# A minibinder against 2-oxoglutarate ferredoxin oxidoreductase subunit delta

Target sequence: MGKVRPRFAVYVDVERCKGCGLCVSACPHGSLVLSEGYNAKGYHPAEFVNPEACKGCAFCAYMCPDVVLTIVREEVPLRA

Starting binder sequence: PSVADLISRFLALHEEVRRNPSSASERAMLDAMHELMRAMEDEGYMEVHQEMMAARPSGKFSNEEMIDILRELRDYAQQ

The predicted pose of the binder on its target:
């Protein structure tokens, strides 16, 4: 068993996101939703809302046709 | 179908959506991706995929980098 586990974050380029929802539908863990707010172009951008559920599979990034997602991987040490 | 076959299908659909986005092409891409996800889990490729991600020095992965990683996984699975 590992003493450190990877933690992932998904960053969305809010201004470029067109709110298609493919990344939301692709995530099996519910880590992404469409925001209720609007970006400057009038779309509801994707929002990363549940980082503890994210497993780092990156399927949201694979699905994004507009190339607006960035996956960040970091090592999170377990606290004693 | 093999994991390599499923990756090839997904990549073709990914390119089709970029050229001609529609509800139908997006749905087909999503379905292919879910089938790929299940096969990767069943055959243990999720861990290989994460190891390939960890081998990249940036720690940040654009869509283009993720597509390159998926191509590496396809090549690995084709043995």
């Amino acid at each position: 068993m590992g003493k450190v586990r990877p933690r992932f974050a998904v960053y969305v380029d809010v201004e470029r996101c067109k709110g298609c929802g493919l990344c939301v539908s692709a995530c099996p863990h519910g880590s992404l939703v469409l925001s209720e707010g609007y970006n400057a172009k009038g779309y509801h951008p994707a929002e990363f809302v549940n980082p503890e559920a994210c497993k780092g599979c990156a399927f949201c990034a694979y699905m994004c046709p507009d190339v607006v997602l960035t996956i960040v991987r970091e090592e999170v040490p377990l606290r004693a | 179908p093999s994991v390599a076959d499923l990756i090839s299908r997904f990549l073709a659909l990914h390119e089709e959506v970029r050229r001609n986005p529609s509800s139908a092409s997006e749905r087909a891409m999503l379905d292919a991706m879910h089938e790929l996800m299940r096969a990767m889990e069943d055959e243990g490729y999720m861990e290989v995929h994460q190891e390939m991600m960890a081998a990249r020095p940036s720690g940040k992965f654009s869509n283009e980098e993720m597509i390159d990683i998926l191509r590496e996984l396809r090549d690995y699975a084709q043995q």

The site on the target, the delta subunit of a bacterial 2-oxoglutarate ferredoxin oxidoreductase, centred on a helix bearing F59, Y62 and M63. Helices of the 79-residue binder covered this hydrophobic patch, while a loop paired with the target strand containing I71 and R73. All structures and binding effects described here were computed, not measured. Residues below belong to the binder unless marked as the target's.

## 1. M29->W and N63->L

Together, M29->W and N63->L left predicted binding about the same. Tryptophan lay against target M63, as methionine had. Leucine gave up asparagine's hydrogen bond to the target A61 backbone and met target Y62 instead, perhaps an even trade. The starting design remained the running best.

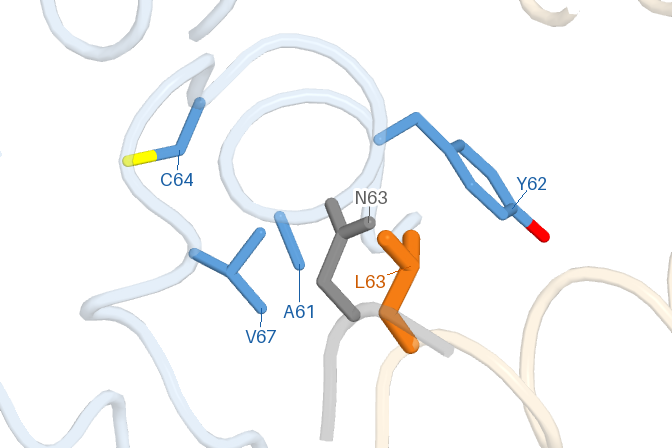
N63->L beside target A61, Y62, C64 and V67, with the old side chain gray, the new one orange and target residues blue. Throughout, dashed lines are the polar contacts of just the one model drawn; a bond that most other predictions lack is treated as absent in the text.

## 2. K60->N

K60->N made little difference to predicted binding. The loop lysine had rested on target V72, whereas asparagine only grazed target I71 and V72, suggesting that this packing contributed little.

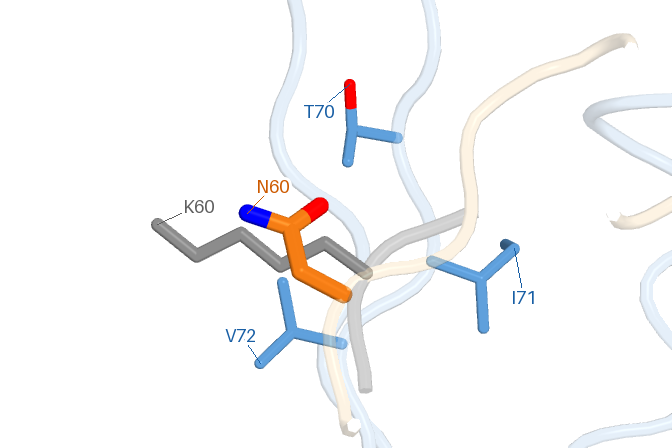
K60->N beside target T70, I71 and V72.

## 3. E26->R, M46->E and S62->D

Combining E26->R, M46->E and S62->D was predicted to leave binding much as it was. In helix 2, arginine extended the contact with target L22 to target P65. Neither new acid engaged the target steadily, and methionine's contact with target F59 disappeared. Gains and losses may have cancelled.

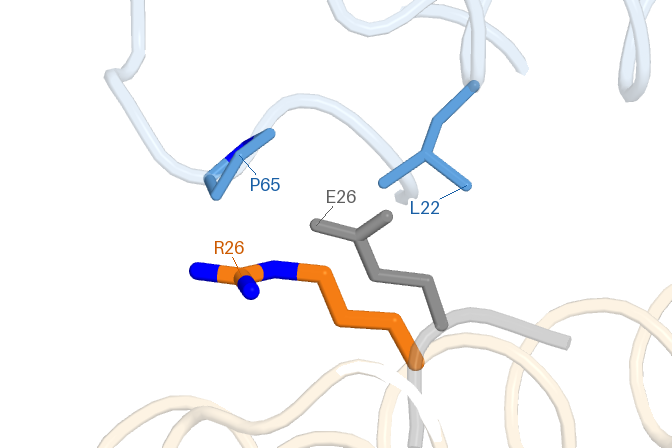
E26->R beside target L22 and P65.

## 4. M37->R

M37->R was predicted to boost binding, and this variant became the running best. Both side chains reached from helix 2 to target P28 and F59, so these contacts did not explain the gain. Arginine adds a polar tip to a long nonpolar stem, and later models showed it hydrogen bonding to the target A26 backbone, a possible contribution.

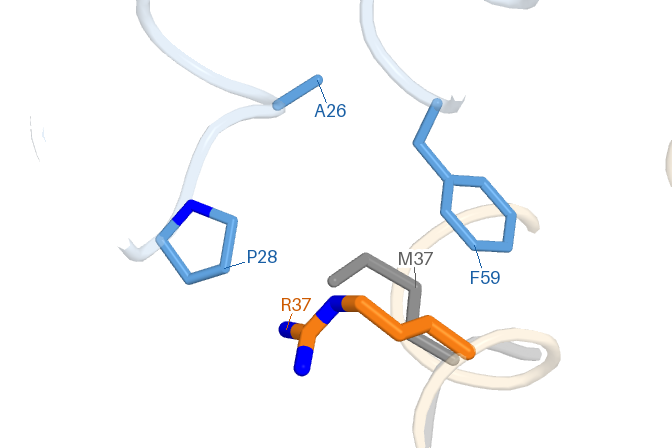
M37->R beside target A26, P28 and F59.

## 5. I67->L

With I67->L, predicted binding held steady. Isoleucine in helix 4 had leaned on target Y62, and its differently branched isomer only brushed it. That loosening was apparently tolerated.

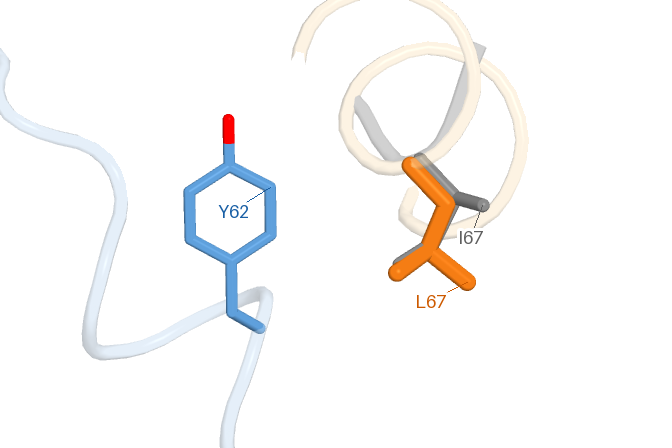
I67->L beside target Y62.

## 6. K60->Q

K60->Q was predicted neither to boost nor to diminish binding appreciably. Glutamine settled against target V72, which lysine scarcely reached in the running best. Closer packing here again seemed unimportant, and lysine stayed.

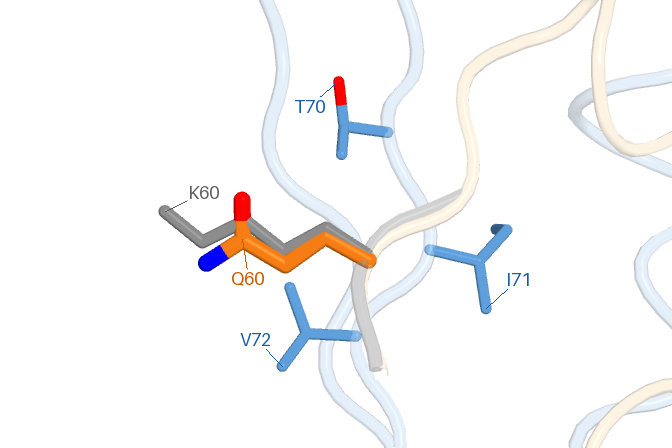
K60->Q beside target T70, I71 and V72.

## 7. R37->Y and L70->R

The pair R37->Y and L70->R was predicted to diminish binding. Tyrosine preserved the contacts with target P28 and F59. In helix 4, R70 formed hydrogen bonds to target Y62 and the target C57 backbone, but H49 lost its bond to target Y62, and M40 and M46 left target F59. A charged group may have disturbed this hydrophobic patch, although losing R37 could also have mattered.

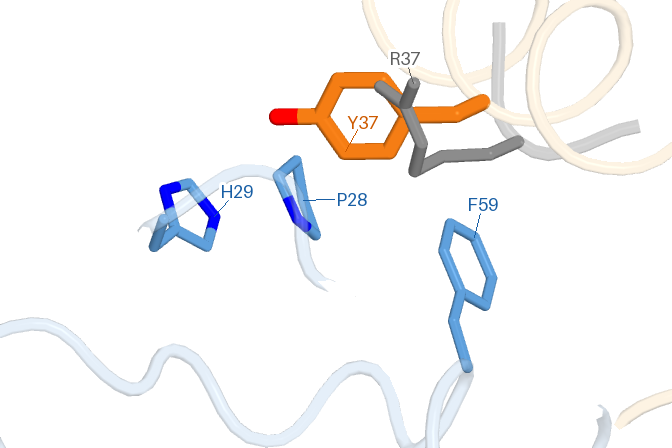
R37->Y beside target P28, H29 and F59.

## 8. L36->Y and A54->M

Predicted binding diminished with L36->Y and A54->M. Tyrosine took leucine's place against target F59, while methionine in helix 3 reached target P6 and R73. Q50 lost its hydrogen bond to the target G56 backbone, though backbone bonds to target R73 appeared. The added bulk may have fitted poorly, but the contacts gave no clear cause.

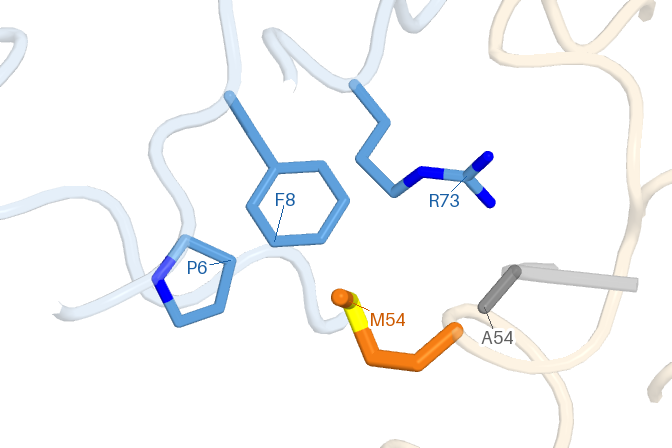
A54->M beside target P6, F8 and R73.

## 9. Q50->I and S62->G

Q50->I with S62->G produced no clear shift in predicted binding. Isoleucine could not keep glutamine's hydrogen bond to the target G56 backbone, and glycine, like serine, only skimmed the target strand. New contacts from H49 and M53 may have compensated.

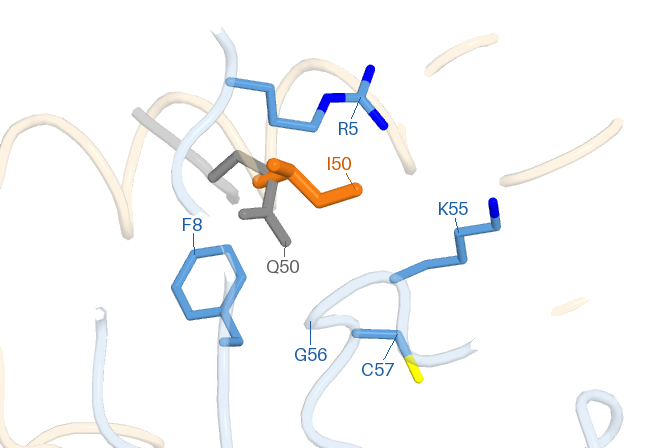
Q50->I beside target F8, K55 and G56.

## 10. G59->K and N63->Q

Together, G59->K and N63->Q were predicted to boost binding, and both entered the running best. The loop lysine retained glycine's backbone pairing with target R73. In helix 4, glutamine kept the hydrogen bond to the target A61 backbone and also bonded to that of target C64. Its longer reach plausibly helped, but neither change was tested alone.

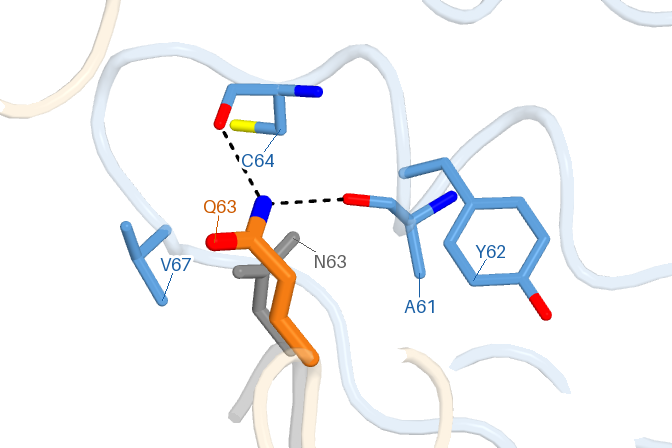
N63->Q beside target A61, C64 and V67.

## 11. K60->I and L70->I

The variant carrying K60->I and L70->I showed diminished predicted binding. Position 60 stayed at the fringe of the target strand and I70 still met target Y62, but M40 slipped off target F59. Given the earlier tolerance at position 60, altered branching at 70 seemed the likelier cause.

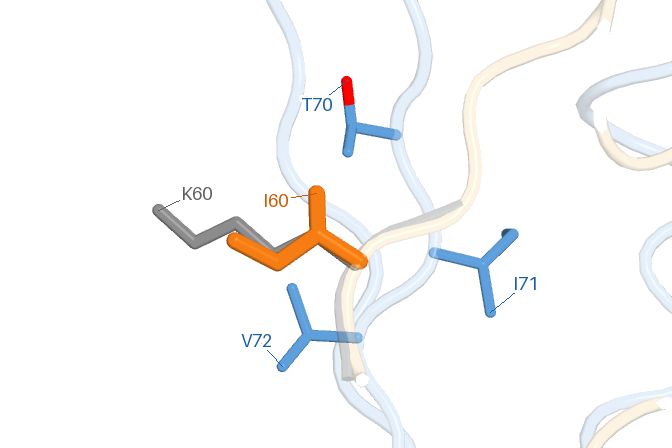
K60->I beside target T70, I71 and V72.

## 12. K60->M, Q63->M and L70->N

K60->M, Q63->M and L70->N were jointly predicted to diminish binding sharply. Both methionines added packing, but position 63 forfeited its hydrogen bonds to the backbone of target A61 and C64. N70 bonded to target Y62, while H49 ceased to. Probably the extra nonpolar contact could not offset the lost bonds and the removal of leucine from beside that ring.

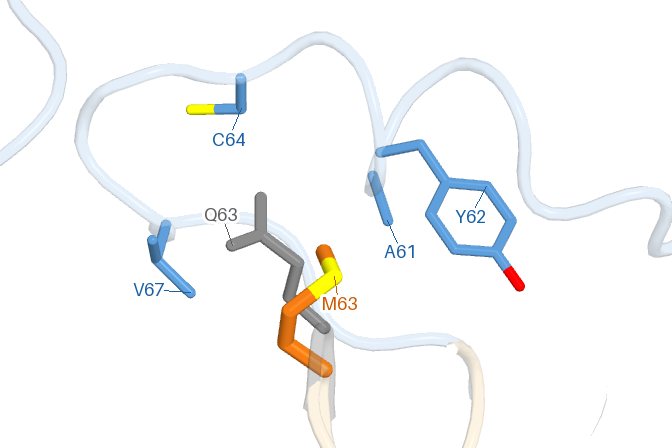
Q63->M beside target A61, Y62, C64 and V67.

## 13. E26->Y, L30->A and Q50->V

With E26->Y, L30->A and Q50->V, predicted binding diminished. Tyrosine spanned target L22 and P65, but alanine hardly reached target M63, which leucine had covered. Valine exchanged hydrogen bonds to the backbone of target K55 and G56 for contact with target F8. Either loss could have been responsible.

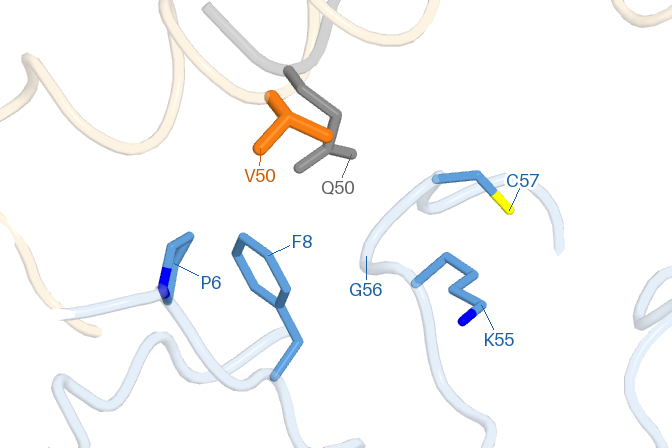
Q50->V beside target F8, K55 and G56.

## 14. F10->Y, M33->T and Q50->D

The combination of F10->Y, M33->T and Q50->D was predicted to boost binding and became the running best. Aspartate traded glutamine's bonds to the target backbone for a salt bridge with target R73. In helix 1, the ring at position 10 stayed on target Y62 and switched from target M63 to F59. Threonine kept only target F59 among methionine's partners. Charge pairing was a plausible source of the gain, though no variant isolated it.

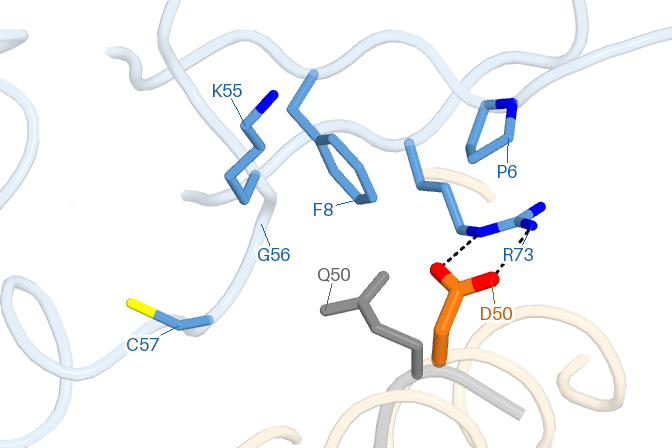
Q50->D beside target K55, G56 and R73.

## 15. M40->Y and I67->A

Pairing M40->Y with I67->A was predicted to diminish binding. Tyrosine engaged target F59 more fully than methionine had, but alanine was too short to cover target Y62, and the salt bridge from D50 to target R73 vanished. Since looser contact at 67 had been tolerated in variant 5, the wider rearrangement may have mattered more.

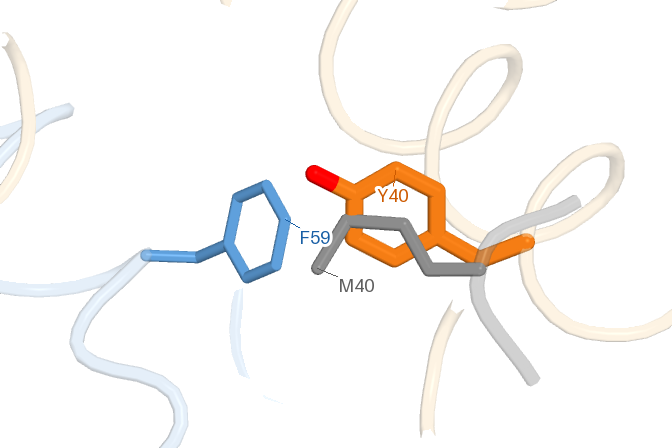
M40->Y beside target F59.

## 16. P21->G and E26->K

P21->G and E26->K boosted predicted binding, and both were kept. Neither proline nor glycine in that loop held a lasting contact with the target. Lysine lay along target L22 and added target P65, but arginine and tyrosine had done likewise in variants that brought no gain. That contact alone therefore did not explain the result; loop flexibility or charge may have contributed.

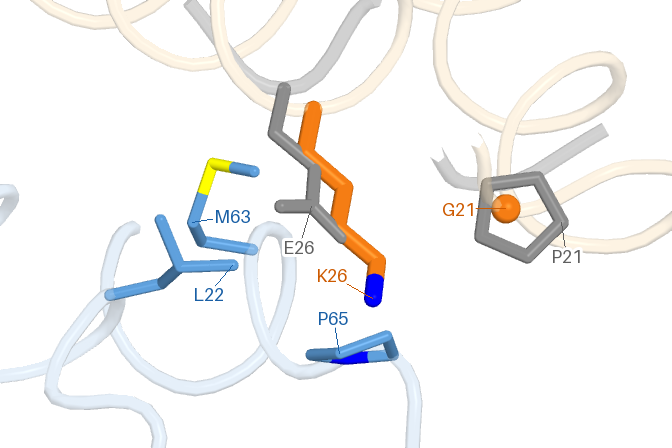
E26->K and P21->G, shown with target L22, M63 and P65.

## What the target wants from a binder

Variant 16 was the best overall, with predicted binding boosted far above that of the starting design. It carried F10->Y, P21->G, E26->K, M33->T, M37->R, Q50->D, G59->K and N63->Q.

Final binder sequence: PSVADLISRYLALHEEVRRNGSSASKRAMLDATHELRRAMEDEGYMEVHDEMMAARPSKKFSQEEMIDILRELRDYAQQ

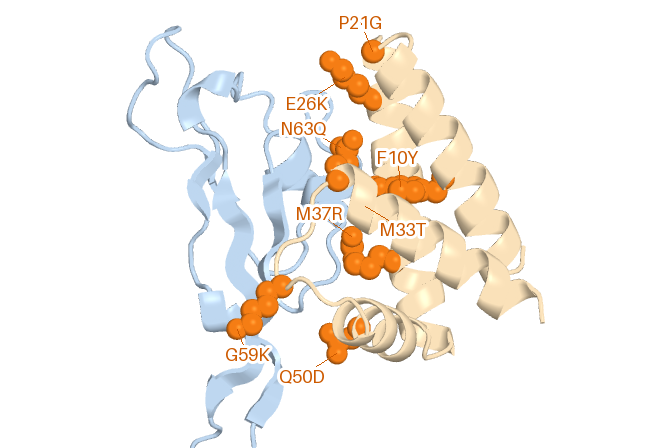
The final complex, with the target pale blue, the binder pale orange and side chains that differ from the start as orange spheres.

The predictions favored a largely nonpolar cover over target F59, Y62 and M63: an aromatic ring at 10, leucine at 30, 36 and 70, methionine at 29, 40 and 66, and isoleucine or leucine at 67. Around it they favored polar groups with specific partners. H14, R37 and Q63 bonded to the target backbone, H49 to target Y62, and D50 paired with target R73. K59 and F61 held the target strand through their backbones, while position 60 accepted different polar side chains. Of the retained changes, only arginine at 37 was tested alone.

The predictions disfavored variants that replaced L70, cut L30 or I67 to alanine, or placed tyrosine at 36, 37 or 40, although each such change came with others. Extra packing generally brought no predicted benefit when existing hydrogen bonds or the salt bridge were lost along with it.